# Mutating a minibinder against a Flavobacteriales four helix bundle protein

The starting design was a 66-residue minibinder, modelled with its helices 1 and 4 lying against a four helix bundle protein from Flavobacteriales. Every structure and binding outcome described here was computed, not measured.

Target sequence: MTVSFENFPIYKKAISFTVKIFKILNHENLHKEFSLKDQLKRATLSISNNIAEGSEYGSNKQFIRFLWIAKGSCAEVRSMLFVLHSLEKIDSEIFNTLNDECLEITKEIYHFIKYLEKSTLDIK

Starting design: MYEEFMELMYLFQLIMEDYNDKESKEKVIEFMEKNGVDQTKLKEMLENLKTDEEVYDFFDQVGKQL

Folding the sequences together gives this model.
Amino acid sequence: MTVSFENFPIYKKAISFTVKIFKILNHENLHKEFSLKDQLKRATLSISNNIAEGSEYGSNKQFIRFLWIAKGSCAEVRSMLFVLHSLEKIDSEIFNTLNDECLEITKEIYHFIKYLEKSTLDIK
Amino acid sequence: MYEEFMELMYLFQLIMEDYNDKESKEKVIEFMEKNGVDQTKLKEMLENLKTDEEVYDFFDQVGKQL
């Protein structure tokens, strides 16, 4: 049986999170915030895209590098969520839900990095 | 080895979600049997996982035998 990045729980969580972000961005009170929406969409997509890309290079070193980029994209997303909340464009319930989910993904990426740094298994 | 690497990464994530999940542990045991991993010490380690570091150590030990 073949496992690939689409089977990874962390990738599935990133996709689910991305869907929630895109649904929120289609809300009417964000209609005219094109630049902010574009930046948030790009940062959110970067999370799952870097998990997928990193998994395909076949080395722990490369996977770790892409996972750090994905983790950084999580921080970028959270920064923009704080901006949206401060602008009163999303309420506290929505903000807390999305922020907590993004933090969970961040923690799972970090655990993955720590394991890969310790692991001697590598596809060379 | 690519398939084993990816499956090991998948199993790592399952165990990290819940150290006590019986189904996840059964999948790890099946993986070790399929790939000829010596389970003498590893089965006890798997059943007694309590910390993230122990999980990292366990999966590193499994990976060393692939």
């Amino acid at each position: 049986m073949t496992v690939s990045f689409e089977n990874f729980p962390i990738y599935k969580k990133a996709i689910s999170f991305t869907v929630k972000i895109f649904k929120i961005l289609n809300h009417e009170n964000l209609h005219k915030e094109f630049s902010l929406k574009d930046q948030l969409k790009r940062a959110t997509l970067s999370i799952s895209n870097n998990i997928a890309e990193g998994s395909e290079y076949g080395s722990n070193k490369q996977f770790i590098r892409f996972l750090w980029i994905a983790k950084g994209s999580c921080a970028e997303v959270r920064s923009m969520l704080f901006v949206l909340h401060s602008l009163e464009k999303i309420d506290s319930e929505i903000f807390n839900t999305l922020n907590d989910e993004c933090l969970e993904i961040t923690k799972e990426i970090y655990h993955f990095i720590k394991y890969l740094e310790k692991s001697t298994l590598d596809i060379k | 080895m690519y398939e084993e690497f990816m499956e090991l990464m998948y199993l790592f994530q399952l165990i990290m979600e819940d150290y006590n999940d019986k189904e996840s542990k059964e999948k790890v045991i099946e993986f070790m049997e399929k790939n000829g991993v010596d389970q003498t010490k590893l089965k006890e380690m798997l059943e007694n996982l309590k910390t993230d570091e122990e999980v990292y150590d366990f999966f590193d030990q499994v990976g060393k035998q692939l």

Along binder helix 1, Met6, Tyr10 and Gln13 covered the target's N-terminal stretch around Phe8 and Pro9. Binder Met9, Phe12 and Met16 met the target helix bearing His111, Phe112 and Tyr115, as did Tyr56, Asp57 and Phe59 from binder helix 4. Binder Phe5 rested on the target loop containing Leu121 and Ile123.

## Round 1: Gln13Ile and Asp57Tyr

Binder Gln13 lay against target Phe8, Pro9, Ile10 and Phe112 and hydrogen-bonded to the Ile10 backbone, while binder Asp57 formed a salt bridge with target Lys118. By the model's reckoning, the Gln13Ile and Asp57Tyr variant was a far weaker binder than the starting design, which remained the working design.

The variant could not be placed reliably on the target. Losing the hydrogen bond or the charge pair may have been responsible, but the two effects could not be separated.

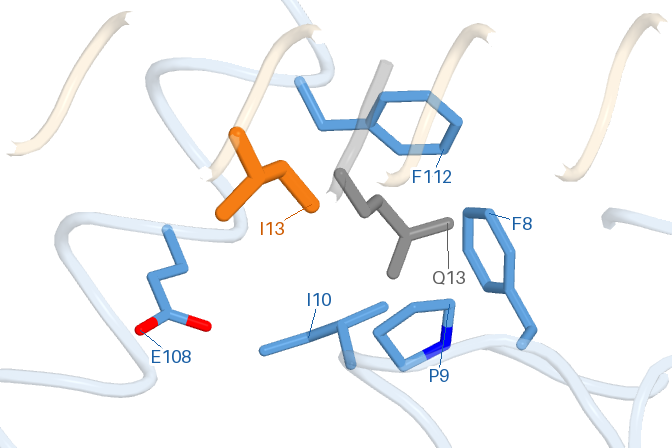
Gln13Ile, with the old side chain in gray, the new one in orange, and target Phe8, Pro9, Ile10, Glu108 and Phe112 in blue. The close-ups each come from a single predicted structure, whose polar contacts are dashed; only those that persist from model to model count as bonds in the text.

## Round 2: Phe12Asn and Gly63Ile

Binder Phe12 sat among target His111, Phe112 and Tyr115, and Gly63 in binder helix 4 only grazed target Leu121. Once Phe12Asn and Gly63Ile were made, the binder was predicted to grip far more loosely than the working design, and both were dropped.

No dependable binding geometry emerged. A small polar asparagine probably substituted poorly for a ring among aromatic neighbours, though added bulk at position 63 may also have mattered.

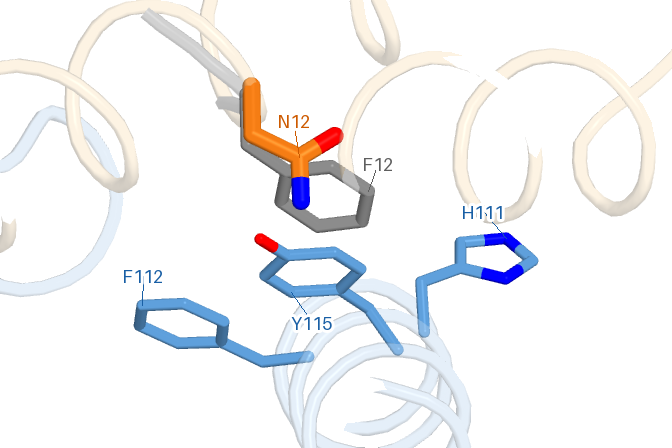
Phe12Asn, overlaid on the earlier design's pose, beside target His111, Phe112 and Tyr115.

## Round 3: Glu3Lys

Glu3, near the start of binder helix 1, made only marginal contact with target Thr2. With Glu3Lys, the binder's predicted hold on the target was essentially unchanged, and the working design kept its glutamate.

The lysine brushed target Met1 and Thr2. Elsewhere, binder Tyr2 lost contact with target Ile123, and binder Met9 with target Leu116. Position 3 was probably too peripheral for its charge to matter much.

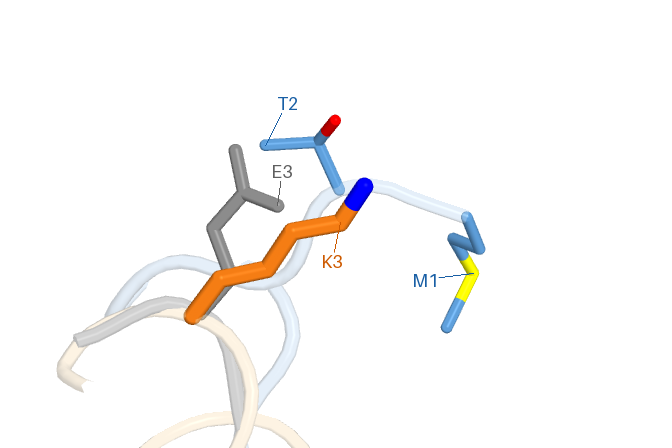
Glu3Lys near target Met1 and Thr2.

## Round 4: Glu17Arg

Glu17 in binder helix 1 formed a salt bridge with target Lys13 but also lay near the negative charge of target Glu108. When Glu17Arg was modelled, the complex was stabilized, and the variant became the working design.

Arginine reversed the pairing, bridging to target Glu108 while sitting near the like charge of Lys13. It also lay against target Pro9 and hydrogen-bonded to its backbone. These extra contacts plausibly tipped the balance, even though binder Tyr2 lost its hydrogen bond to target Glu56.

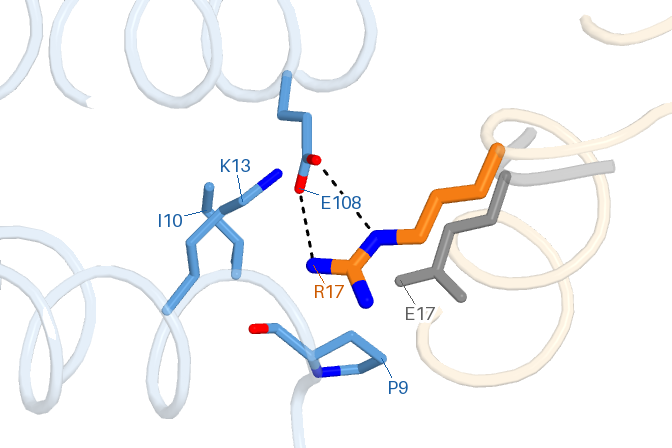
Glu17Arg among target Pro9, Ile10, Lys13 and Glu108.

## Round 5: Phe12Leu

This mutation put an aliphatic side chain in place of the binder ring that touched target His111, Phe112 and Tyr115. Carrying Phe12Leu, the modelled complex appeared far less stable than that of the working design, so Phe12 stayed.

The prediction gave no trustworthy placement. Since leucine is also hydrophobic, the result suggested that this site depended on the size or flat face of the ring.

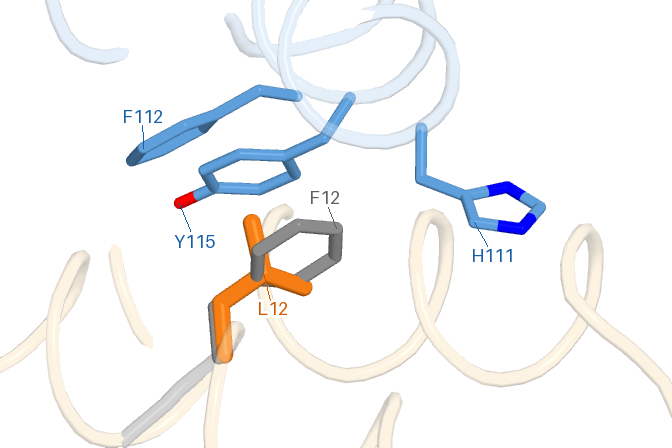
Phe12Leu, superimposed on the earlier design's pose, with target His111, Phe112 and Tyr115.

## Round 6: Phe12Ile

Binder Phe12, in the same cluster of target rings, was next changed to the β-branched isoleucine. The Phe12Ile variant was computed to bind far less strongly than the working design and was set aside.

Its position on the target was again uncertain. Like leucine, isoleucine cannot make ring-to-ring contacts, which strengthened the inference that hydrophobicity alone was insufficient here.

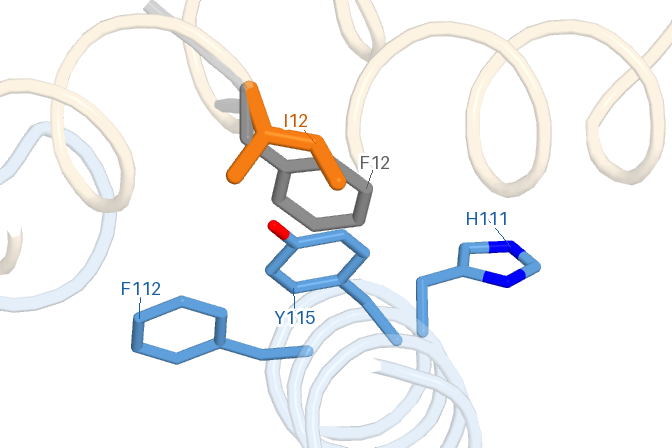
Phe12Ile beside target His111, Phe112 and Tyr115.

## Round 7: Phe5Arg and Met9Phe

In helix 1 of the working design, Phe5 touched target Leu121 and Ile123, while Met9 reached target Phe8, Phe63, Phe112 and Leu116. By the model's reckoning, the Phe5Arg and Met9Phe variant was a far stronger binder than the working design, and both mutations were carried forward.

Binder Arg5 kept the loop contacts, touched target Gly58, and hydrogen-bonded to target Asn60 and the Tyr57 backbone. Binder Phe9 kept the methionine's partners and added target Tyr115, and binder Tyr2 regained its bond to target Glu56. The ring may have filled the aromatic pocket better, while arginine offered both a nonpolar stem and a hydrogen-bonding tip. Neither was tested alone, so the gain belonged to the pair.

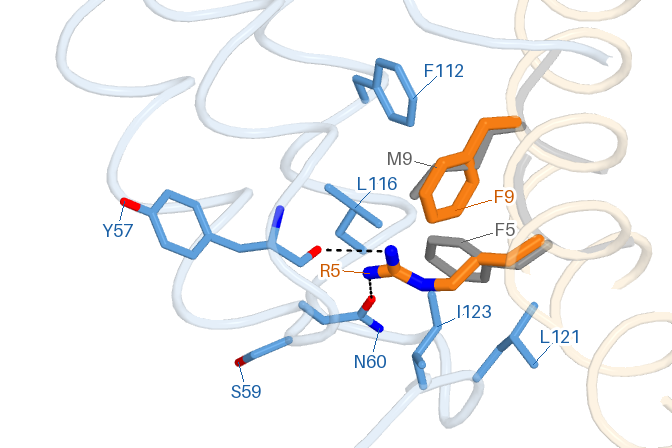
Met9Phe and Phe5Arg with target Tyr57, Ser59, Asn60, Phe112, Leu116, Leu121 and Ile123.

## Round 8: Arg17Ser and Phe59Ile

Binder Arg17 engaged target Pro9 and Glu108, and Phe59 in binder helix 4 leaned on target Tyr115. Once Arg17Ser and Phe59Ile were made, the binder was expected to grip far more loosely than the working design, and neither was kept.

The model could not settle on a reliable complex. Serine lacks arginine's reach and charge, and isoleucine lacks phenylalanine's ring, so either change could have contributed.

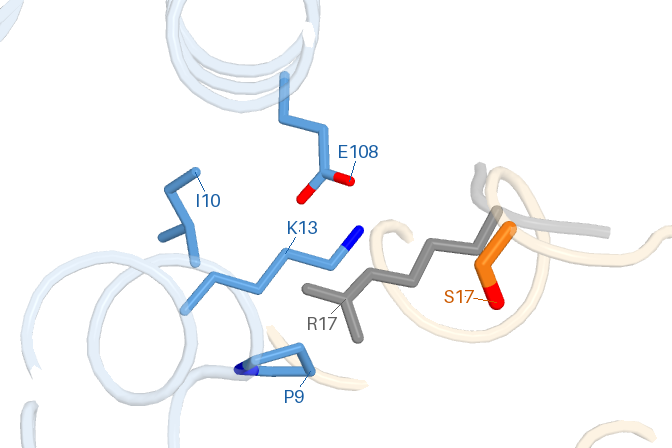
Arg17Ser near target Pro9, Ile10, Lys13 and Glu108.

## Round 9: Leu8Met

Leu8 in binder helix 1 only skimmed target Tyr115 and Leu121. With Leu8Met, the binder's predicted hold loosened, and the working design retained leucine.

Methionine made fuller contact with target Leu121, so the contacts did not explain the loss. One possibility was the cost of ordering a more flexible side chain.

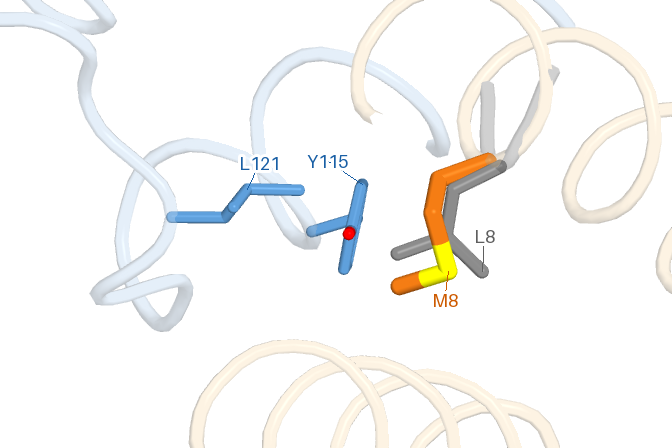
Leu8Met beside target Tyr115 and Leu121.

## Round 10: Phe59Asn

Binder Phe59, whose ring rested on target Tyr115, was replaced by a small polar amide. When Phe59Asn was modelled, the complex was greatly destabilized, and the mutation was discarded.

No convincing bound arrangement was found. The phenylalanine may have been needed to cover target Tyr115, to brace the binder's own helices, or both.

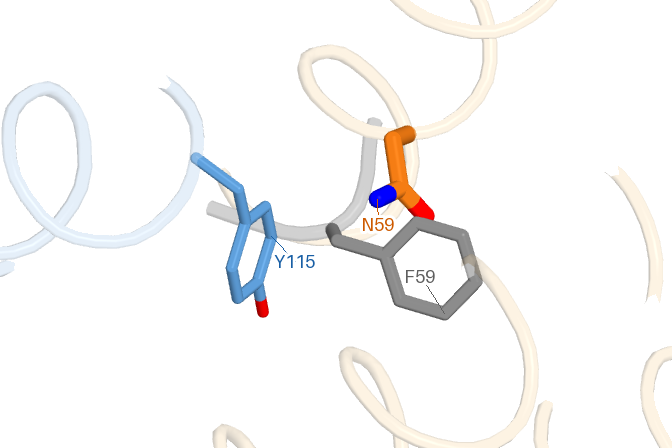
Phe59Asn next to target Tyr115.

## Round 11: Asp52Pro

Asp52 in binder helix 4 made only glancing contact with target His111. Carrying Asp52Pro, the modelled complex appeared more stable than that of the working design, and the mutation was adopted.

Proline settled against target His111, and binder Leu14 gained contact with target Pro9. Binder Tyr2 lost its bond to target Glu56, and binder Asp60 its contact with target Ser119. Proline's rigid, nonpolar ring probably gave the histidine a better surface, and proline is often tolerated near the start of a helix.

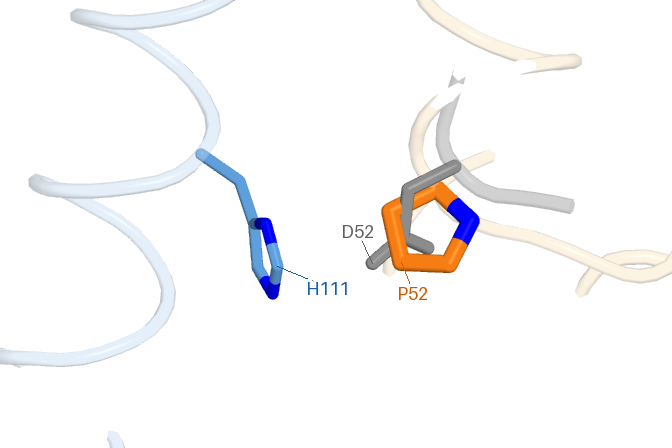
Asp52Pro next to target His111.

## Round 12: Phe12Tyr and Arg17Gln

Binder Phe12 touched target His111, Phe112 and Tyr115, while binder Arg17 bonded to target Glu108 and the Pro9 backbone. The Phe12Tyr and Arg17Gln variant was computed to bind less strongly than the working design and was not kept.

Tyrosine stayed against target Phe112 and Tyr115 and hydrogen-bonded to the His111 backbone. Glutamine still touched target Pro9 but made neither of arginine's bonds. Binder Leu14 left target Pro9, and binder Tyr2 recovered its bond to target Glu56. The missing arginine bonds were a plausible cause, although a cost from tyrosine's hydroxyl could not be excluded.

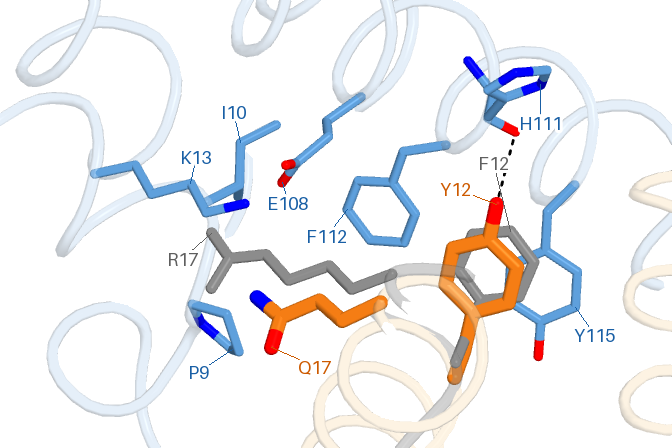
Arg17Gln and Phe12Tyr with target Pro9, Ile10, Lys13, Glu108, His111, Phe112 and Tyr115.

## Round 13: Gln13Tyr and Tyr56Thr

Binder Gln13 lay on target Phe8, Pro9 and Ile10, bonding to the Ile10 backbone. Binder Tyr56 hydrogen-bonded to target His111 and also touched Lys114, Tyr115 and Lys118 on that helix. By the model's reckoning, the Gln13Tyr and Tyr56Thr variant was a far weaker binder, and the working design stood.

The variant had no well-defined position on the target. Tyrosine may have been too bulky at position 13, or threonine too short at position 56.

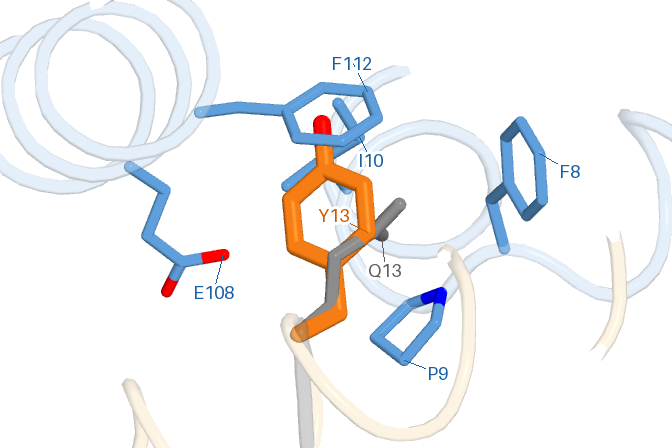
Gln13Tyr, overlaid on the earlier design's pose, with target Phe8, Pro9, Ile10, Glu108 and Phe112.

## Round 14: Met16Tyr and Arg17Asn

In binder helix 1, Met16 touched target His111, and its neighbour Arg17 spanned target Pro9 and Glu108. Once Met16Tyr and Arg17Asn were made, the binder was predicted to grip far more loosely than the working design, so both were dropped.

Tyrosine kept the contact with target His111 and hydrogen-bonded to it, while asparagine bonded to target Lys13. Arginine's contacts disappeared, as did that of binder Leu14 with target Pro9. The new bonds apparently did not make up for these losses, though the tyrosine may have carried its own penalty.

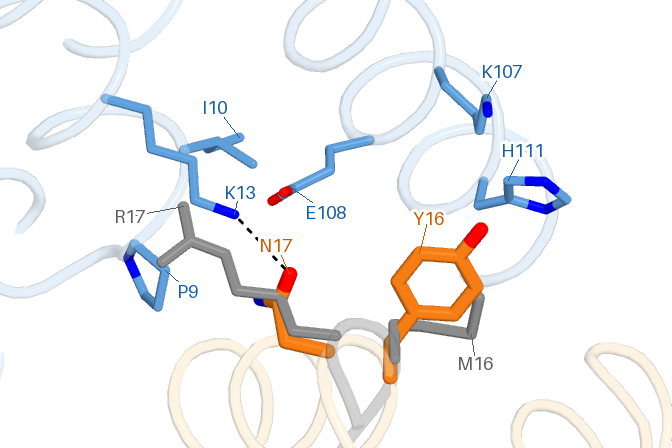
Arg17Asn and Met16Tyr among target Pro9, Ile10, Lys13, Lys107, Glu108 and His111.

## Round 15: Phe59Trp

This mutation enlarged the ring that binder helix 4 laid on target Tyr115. With Phe59Trp, the binder's predicted hold loosened sharply, and the working design kept phenylalanine.

Tryptophan still met target Tyr115, and binder Asp60 gained contact with target Lys118, so the contacts did not account for the result. The larger ring may have fitted poorly against the rest of the binder.

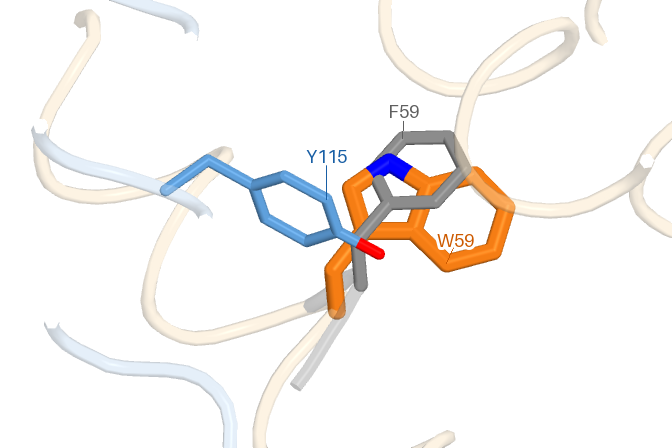
Phe59Trp beside target Tyr115.

## Round 16: Gln13Phe and Arg17Phe

Binder Gln13 and Arg17 hydrogen-bonded to the target backbone at Ile10 and Pro9 respectively, and the arginine also paired with target Glu108. When Gln13Phe and Arg17Phe were modelled, the complex was greatly destabilized, and neither was retained.

Binder Phe13 touched target Phe8, Pro9, Ile10 and Phe112, and binder Phe17 touched target Pro9, Lys13 and Glu108. Binder Arg5 also lost a hydrogen bond to the target Leu121 backbone. The rings probably covered polar groups without replacing their bonding partners.

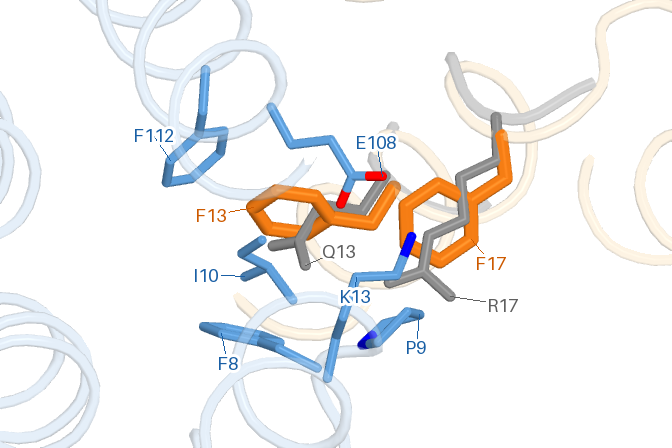
Gln13Phe and Arg17Phe with target Phe8, Pro9, Ile10, Lys13, Glu108 and Phe112.

## The final design

The best design was the one from round 11, carrying Phe5Arg, Met9Phe, Glu17Arg and Asp52Pro. It was predicted to bind far better than the starting design, and its interface was modelled with confidence.

Final design: MYEERMELFYLFQLIMRDYNDKESKEKVIEFMEKNGVDQTKLKEMLENLKTPEEVYDFFDQVGKQL

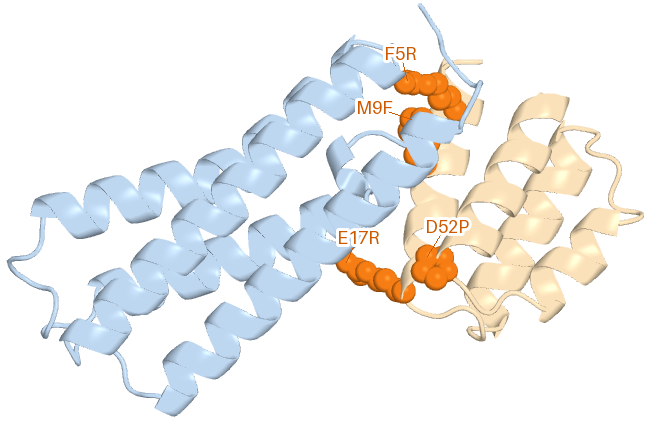
The whole final complex, with the target in pale blue, the binder in pale orange, and side chains that differ from the start as orange spheres.

## What this target wants from a binder

The predictions favored an aromatic centre, with phenylalanine at binder positions 9, 12 and 59 facing the target surface around Phe8, Phe112 and Tyr115. Binder Tyr56 and Pro52 extended this cover over target His111.

Around that centre, they favored long polar side chains that both lay against the target and bonded to it. Binder Arg17 reached target Glu108 and the Pro9 backbone, and binder Gln13 the target Ile10 backbone. Binder Arg5, whose benefit was seen only together with Phe9, bonded in the final model to target Asn60 and the backbone of Gly58 and Leu121.

The predictions disfavored leucine or isoleucine at binder position 12, asparagine or tryptophan at 59, and methionine at 8. Every variant that replaced binder Gln13 or Arg17 also fared worse, although each carried two mutations. Extra contact alone was a poor guide: the predictions favored rings of the right size at the centre and bonding partners for the target's polar groups around it.